# Swaps in a nanobody against an FMN reductase-like protein

The target is an NADPH-dependent FMN reductase-like domain-containing protein from Pseudomonadota.

Target sequence: MRNLLIVSHVPSDNTLQLAQWVVSGAGSGKVKVEFTRPLQTGPEQVLSADGIILGTTENFGYMSGAMKDFFDRIYYACLEETRGLPYALFIRAGQDGQGAKTSIERIVTGLGWRAVQEPLICKGDVSQFQEPCHQLGALMAMGLEQAIF

Starting nanobody, numbered sequentially along the chain: QVQLVESGGGLVQPGGSLRLSCAASGFSFSLEDASELGWFRQAPGQGLEAVAAIEGYSGITYYADSVKGRFTISRDNSKNTLYLQMNSLRAEDTAVYYCAADQENLWDNPDDIDYWGQGTLVTVSS

In silico complex, binder last:
């Protein structure tokens, strides 16, 4: 059974709700799902993952400090061993999400991770993102189950 | 219930200094659950301007260009208080200063901030 790791910064009820919708969608596939926070996630979990979903707030046109801390700790340990890792990204945006998107993309390009879809940008009322978040989780889980990724 | 209360405003001469404080009550410094904390100001007849902010986890600070090098944002977790040290004050710094906190973003999203203080007036005048 494939392992799907969901690493999401969830400082608010809104961000927790987004992450929970992603986790719910991941239940559509026959995969082992782990949901964890950036500060509690280390290289060992990333090295064991067959796919990863990242969640961040947009802060100062960048990823959250907690997500940056995660990348700082896992980067070199995972660099040679995770090339081609399929990933998806959802962003709780303040403005347009582009700063957070770009900041993540620079790091994952260095790691050689492969995007499975365009980042999901969640601005405004989070209720409108239930279906997109569910679909993002479902796409990843089902793609891993079926070895499309 | 969250309350933010500013203090430390007043009249000061150009070149002088003031320290603003923002005391938070009704919530712990898991207002670290506040992803961003900051100061905004509004001069007479002007719109609201972001002055300084601090990211809750990393402690990284950001400043408007107009105040860089003169103002310093900081916080004291034991006192649940946010500060703005204002040095080398100028007439154009005259404004009502507001403390703000948000659980997601503040700097990039000023129209949707969770908590505001009521403001403290700073007047820079000879």
């Amino acid at each position: 059974m494939r392992n799907l790791l969901i690493v999401s910064h969830v400082p608010s009820d809104n961000t927790l709700q987004l992450a929970q919708w992603v986790v719910s969608g991941a239940g559509s596939g026959k995969v082992k799902v782990e949901f964890t926070r950036p500060l509690q996630t280390g290289p060992e979990q990333v090295l064991s993952a067959d796919g990863i979903i990242l969640g961040t707030t947009e802060n100062f046109g960048y990823m959250s400090g907690a997500m940056k801390d995660f990348f700082d700790r896992i980067y070199y340990a995972c660099l040679e061993e995770t090339r081609g890792l399929p990933y998806a990204l959802f962003i709780r945006a303040g403005q347009d999400g582009q700063g957070a998107k770009t900041s993540i993309e620079r790091i994952v390009t260095g790691l050689g991770w492969r995007a499975v879809q365009e980042p999901l940008i969640c601005k405004g009322d989070v209720s409108q993102f239930q279906e997109p978040c569910h679909q993002l989780g479902a796409l990843m889980a089902m793609g891993l189950e079926q070895a499309i990724f | 219930q969250v309350q933010l209360v500013e203090s430390g405003g007043g009249l000061v001469q150009p070149g002088g200094s003031l320290r603003l404080s923002c005391a938070a009550s009704g919530f712990s410094f898991s207002l670290e659950d506040a992803s961003e904390l900051g100061w905004f100001r509004q001069a007479p007849g002007q719109g609201l301007e972001a002055v300084a902010a601090i990211e809750g986890y990393s402690g990284i600070t950001y400043y408007a260009d107009s105040v860089k090098g003169r103002f310093t944002i900081s916080r004291d977790n034991s006192k649940n208080t946010l500060y703005l040290q204002m040095n080398s004050l100028r007439a154009e710094d005259t404004a009502v200063y507001y403390c703000a906190a948000d659980q997601e973003n503040l700097w990039d999203n000023p129209d949707d901030i969770d908590y505001w203080g009521q403001g403290t007036l700073v007047t820079v005048s000879s």

All structures and binding effects described here are computed, not measured.

1. Q: What do the binder swaps Asp33→Ala in CDR1 and Tyr57→Phe in CDR2 do? A: Predicted affinity falls sharply. Asp33 has no stable contact, and alanine only grazes target Pro11. Phenylalanine keeps tyrosine's packing against target Leu39, Gly65, Ala66 and Asp69. A charge and a hydroxyl are gone, but the contacts do not explain the drop. The starting design stays.

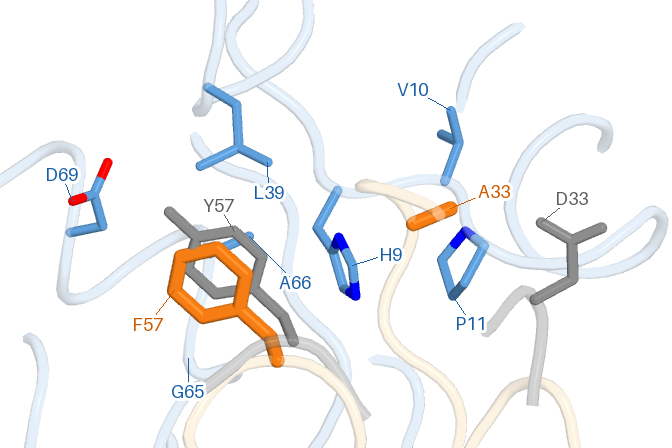
Tyr57→Phe and Asp33→Ala, with old side chains gray, new ones orange, and target residues including Pro11, Leu39 and Asp69 blue. Each close-up shows one of several predicted models, with close polar atoms joined by dashes; the discussion ignores those that don't recur across predictions.

2. Q: How does the binder fare with Glu36→Arg in CDR1 and Glu104→Asp in CDR3? A: The pair is computed to be strongly unfavorable. Glu36 hydrogen-bonds to target Asn59, while Glu104 bonds to target Ser12 and Asn14 and forms a salt bridge with Arg92. The variant has no reliable bound structure. Reversing one charge and shortening the other side chain could disrupt both sites.

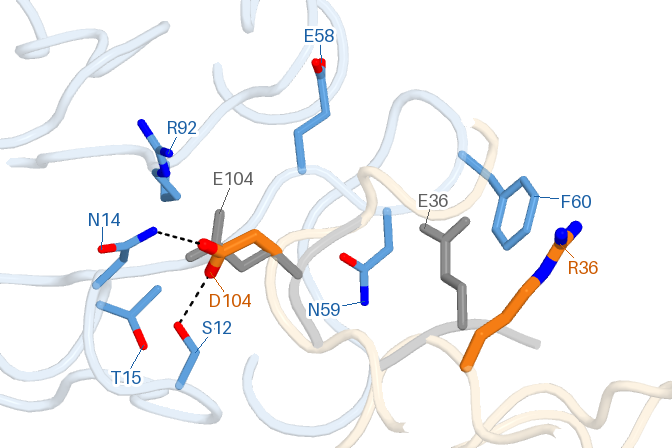
Glu104→Asp and Glu36→Arg near target Ser12, Asn59 and Arg92.

3. Q: What about Ile54→Val in CDR2 with Asp108→His in CDR3? A: Predicted affinity falls steeply. Ile54 only brushes target Phe60, but Asp108 hydrogen-bonds to the backbone of target Phe60 and Gly61. Histidine would remove a repulsion with target Glu58, yet its ring may fit poorly. Its actual placement is uncertain.

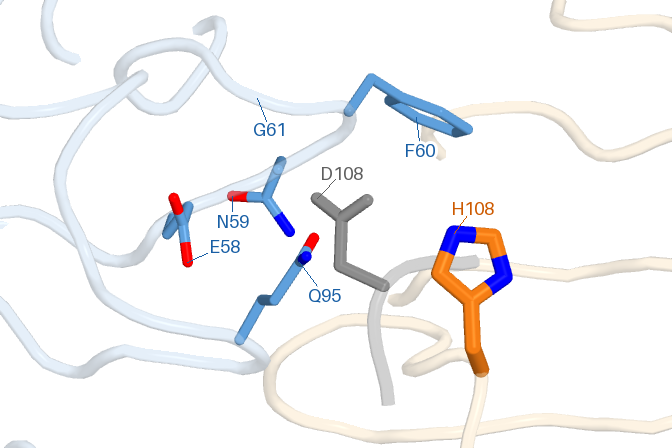
Asp108→His overlaid on the earlier pose, beside target Glu58, Phe60 and Gly61.

4. Q: What if Glu36→Arg comes with Tyr62→Ile in CDR2? A: This is computed to be very unfavorable. Both original residues rest against target Phe60, and the new contacts cannot be assigned. A long positive side chain, the loss of an aromatic partner, or both may be responsible.

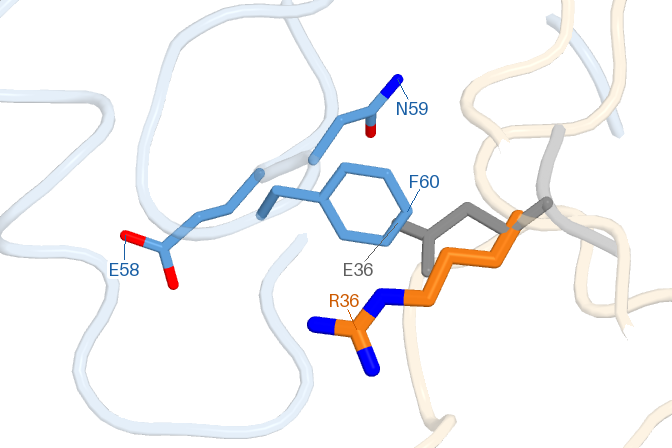
Glu36→Arg beside target Glu58, Asn59 and Phe60.

5. Q: How do Glu36→Leu and Glu104→Ala affect the binder? A: There is a large fall in predicted affinity, with no dependable pose. Neither new side chain can form hydrogen bonds or salt bridges, which probably leaves target Asn59, Ser12, Asn14 and Arg92 short of partners.

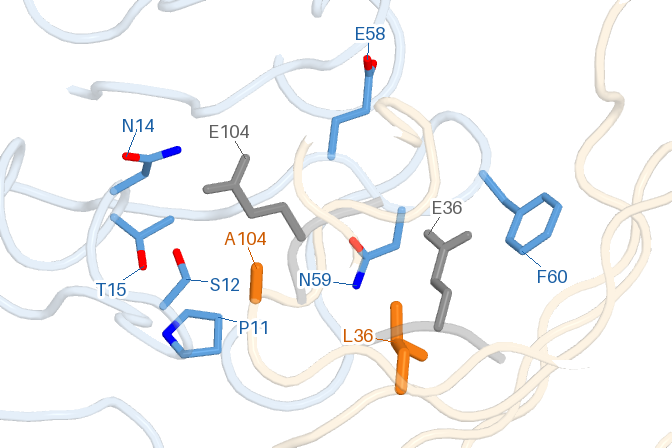
Glu104→Ala and Glu36→Leu with target Ser12, Asn14 and Asn59.

6. Q: What follows from Glu36→Tyr in CDR1 and Glu55→Val in CDR2? A: Predicted affinity falls a long way. Both glutamates lie against target Phe60. More hydrophobic replacements might seem to suit that ring, but the variant cannot be placed reliably. Tyrosine may be too bulky to preserve the bond to target Asn59.

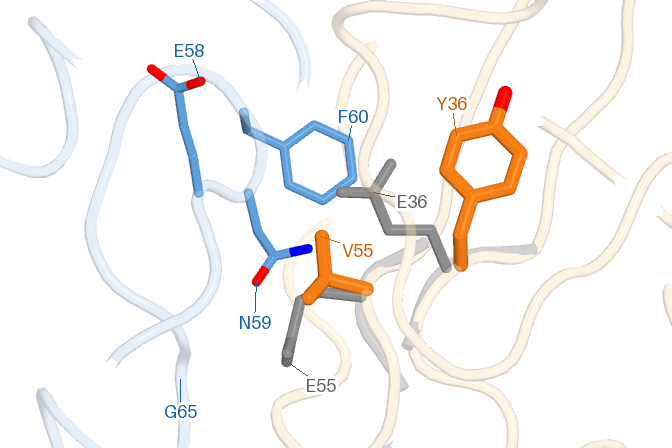
Glu36→Tyr and Glu55→Val overlaid on the earlier pose, near target Asn59, Phe60 and Gly65.

7. Q: And Tyr57→Trp in CDR2 with Asn109→Tyr in CDR3? A: These swaps are computed to be highly unfavorable. Tyr57 meets the target helix at Gly65 and Ala66, and Asn109 touches target Gly94. Packing against glycine means lying close to the backbone, so larger rings may lack room, though the new pose is unresolved.

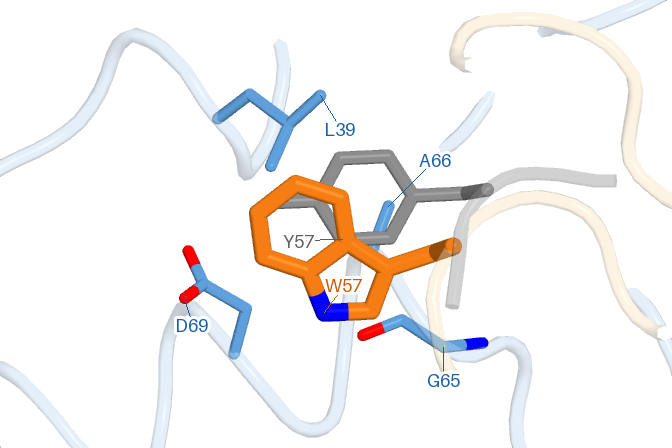
Tyr57→Trp with target Leu39, Gly65, Ala66 and Asp69.

8. Q: What happens to the binder with Asp33→Tyr and Glu55→Thr? A: Its predicted affinity falls heavily, and no clear complex emerges. Threonine may not reach target Phe60 as Glu55 does. Asp33 has no regular partner to lose, but its replacement could also matter.

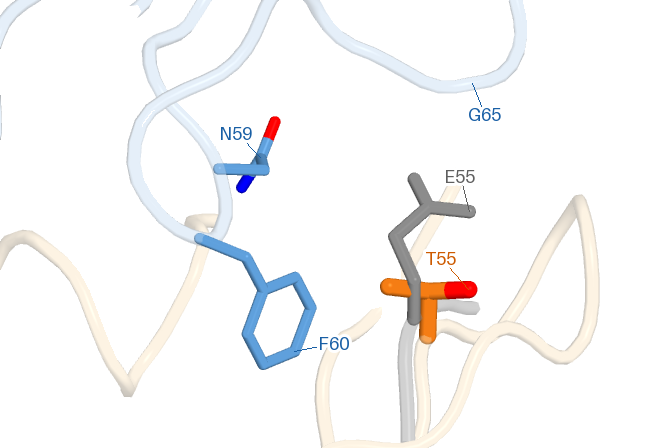
Glu55→Thr overlaid on the earlier pose, near target Asn59, Phe60 and Gly65.

9. Q: How does Leu31→Ser in CDR1 combine with Glu104→Asp? A: The combination is computed to be strongly unfavorable, and its pose is uncertain. Leu31 makes no lasting contact, so suspicion falls on aspartate, which is one carbon shorter than glutamate and may not span target Ser12, Asn14 and Arg92.

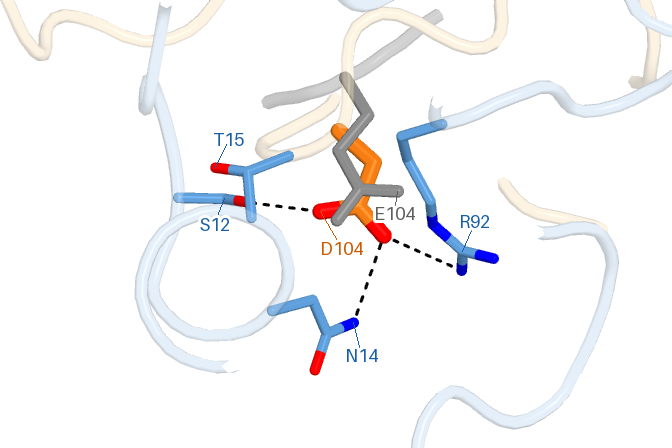
Glu104→Asp among target Ser12, Asn14, Thr15 and Arg92.

10. Q: What comes of Ala53→Val in CDR2 and Asn109→Ser in CDR3? A: Predicted affinity falls sharply. Ala53 sits against target Phe60, where branched valine may crowd the ring, while serine may lose Asn109's contact with target Gly94. No trustworthy structure is available to check either idea.

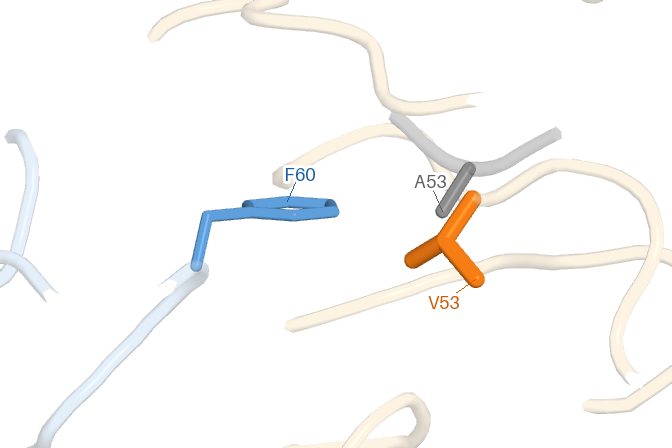
Ala53→Val next to target Phe60.

11. Q: What about Tyr57→Val in CDR2 with Ile113→Val in CDR3? A: Predicted affinity rises, making this the best design so far. Val57 keeps contact with target Gly65 and Ala66 while giving up Leu39 and Asp69, and binder Asp108 gains packing against target Gly94. Position 113 has no consistent contact either way. A compact side chain may suit this helix, although the swaps are not tested separately. Both carry forward.

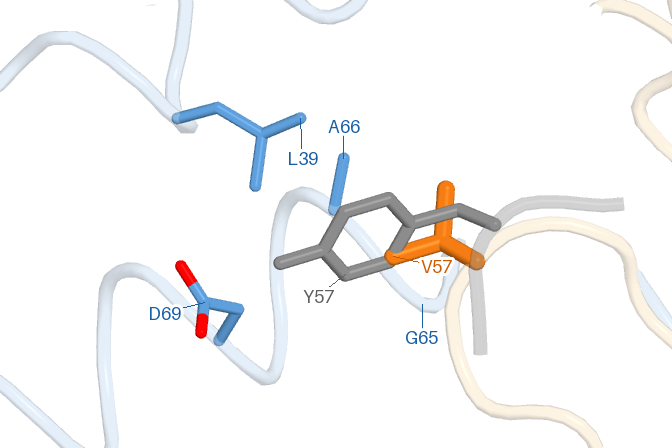
Tyr57→Val with target Leu39, Gly65, Ala66 and Asp69.

12. Q: On this new base, what do Ile60→Ser in CDR2 and Gln103→His in CDR3 do? A: They are computed to be very unfavorable, leaving the binding geometry undefined. Binder Ile60 has no stable contact, while Gln103 skims target Pro11 and Ser12. A rigid ring may fit that loop less well than flexible glutamine.

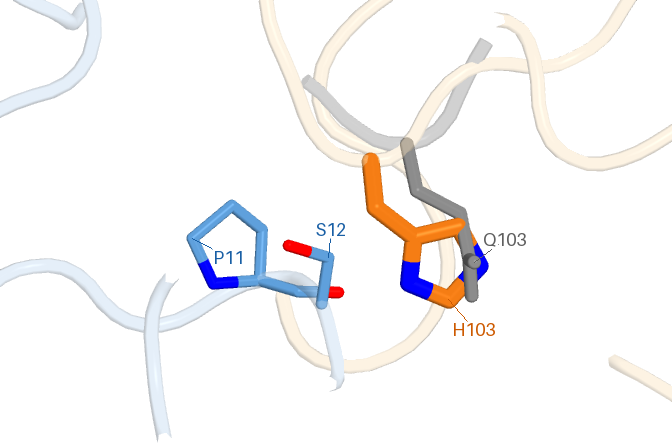
Gln103→His beside target Pro11 and Ser12.

13. Q: How does the binder respond to Glu36→Val and Val57→Tyr? A: Predicted affinity falls far below that of the best design so far, with no settled pose. Valine cannot make Glu36's hydrogen bond to target Asn59, and tyrosine returns bulk beside target Gly65 and Ala66. Since the starting design accommodates Tyr57, losing Glu36 is the likelier main cause.

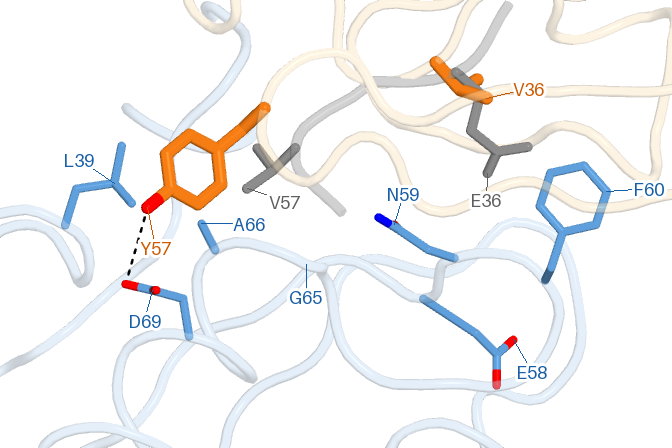
Val57→Tyr and Glu36→Val near target Asn59, Phe60, Gly65 and Ala66.

14. Q: What if Ile60→Ser is paired with Ala34→Ile in CDR1? A: The pair is computed to be favorable, and both swaps are kept. Neither position touches the target consistently, before or after. Elsewhere, binder Glu32 gains packing against target Leu39, binder Ser35 a hydrogen bond to target His9, and binder Gln103 one to the backbone of target Pro11. In exchange, binder Asn105 loses its bond to the backbone of target Glu58, and binder Asp108 its bond and packing with target Phe60. The effect seems indirect, perhaps through shifts in the loops.

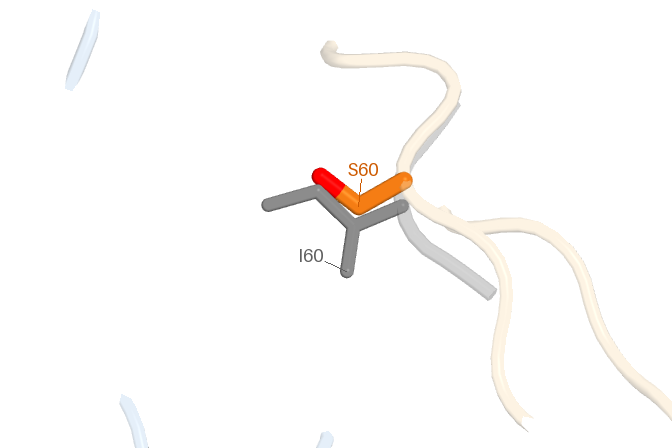
Ile60→Ser, with no target residue near enough to draw.

15. Q: What is the effect of Glu32→Ser in CDR1 and Gln103→Lys in CDR3? A: A steep fall in predicted affinity follows. Glu32 lies against target Leu39 and hydrogen-bonds to target Gln40, while Gln103 bonds to the backbone of target Pro11. The new contacts are unknown, but serine may be too short, and lysine a poor substitute for a neutral amide.

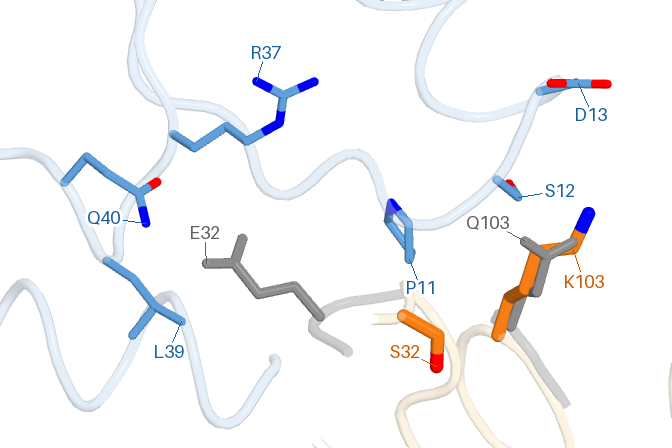
Glu32→Ser and Gln103→Lys overlaid on the earlier pose, near target Pro11, Leu39 and Gln40.

16. Q: How do Leu31→Ser and Ser35→Asn, both in CDR1, fare? A: Predicted affinity rises, and this variant becomes the best design so far. Ser35 bonds only to target His9, whereas Asn35 hydrogen-bonds to target His9, Thr57 and Asn59 and packs against Pro11 and Asn59. Its longer amide, both donor and acceptor, plausibly drives the gain, since position 31 still has no steady partner. Target Arg37 also gains packing from binder Glu32 and a salt bridge with binder Asp33.

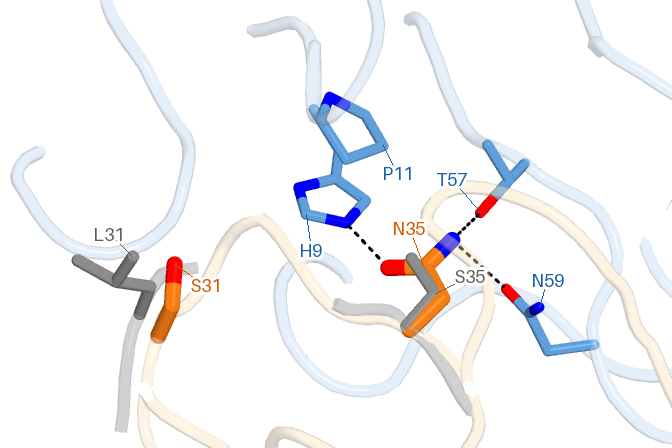
Ser35→Asn and Leu31→Ser with target His9, Pro11, Thr57 and Asn59.

17. Q: What do Glu32→Asp and Asn35→Glu do in the same loop? A: They are computed to be highly unfavorable, and the variant lacks a reliable pose. Shorter aspartate may weaken Glu32's salt bridge with target Arg37 and its packing against Leu39. Glutamate at 35 adds length and charge and gives up the amide's hydrogen-bond donor, probably upsetting that network.

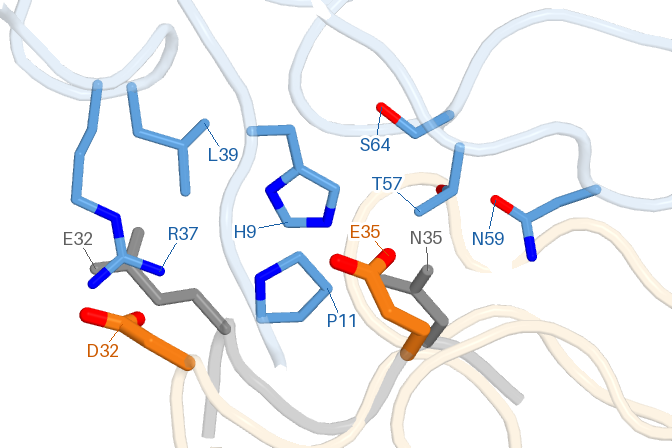
Asn35→Glu and Glu32→Asp overlaid on the earlier pose, near target His9, Arg37, Thr57 and Asn59.

Variant 16 is the best overall, with a confidently modelled interface and predicted affinity far above the start. It carries Leu31→Ser, Ala34→Ile, Ser35→Asn, Tyr57→Val, Ile60→Ser and Ile113→Val.

Final sequence: QVQLVESGGGLVQPGGSLRLSCAASGFSFSSEDINELGWFRQAPGQGLEAVAAIEGVSGSTYYADSVKGRFTISRDNSKNTLYLQMNSLRAEDTAVYYCAADQENLWDNPDDVDYWGQGTLVTVSS

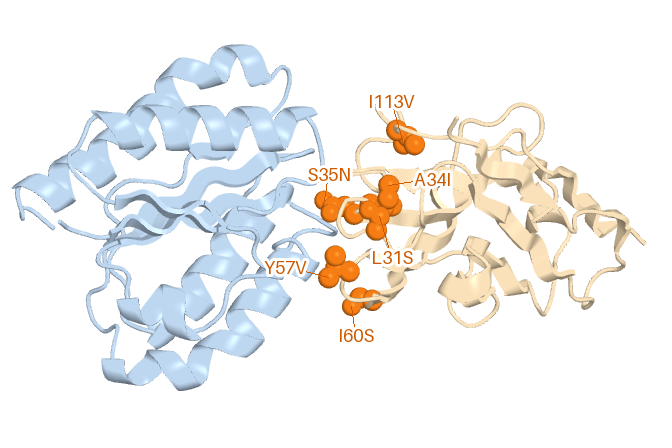
The final complex, with the target pale blue, the binder pale orange, and side chains that differ from the start as orange spheres.

Against this target, the predictions favor polar side chains of well-matched length. Binder Asn35 serves target His9, Thr57 and Asn59, binder Glu36 also bonds to Asn59, and binder Glu104 reaches target Ser12, Asn14 and Arg92. The binder's acidic Glu32 and Asp33 pair with target Arg37, and its Gln103 bonds to the backbone of target Pro11. For packing, they favor the binder's small Ala53, long Glu55 and aromatic Tyr62 and Trp107 around target Phe60, with compact Val57 against the target helix.

Because the swaps come in pairs, individual effects remain inferences. The predictions argue against replacing binder Glu36, shortening Glu32, Glu55 or Glu104, putting a charge at 35, or adding bulk at 53, 57, 103 or 108.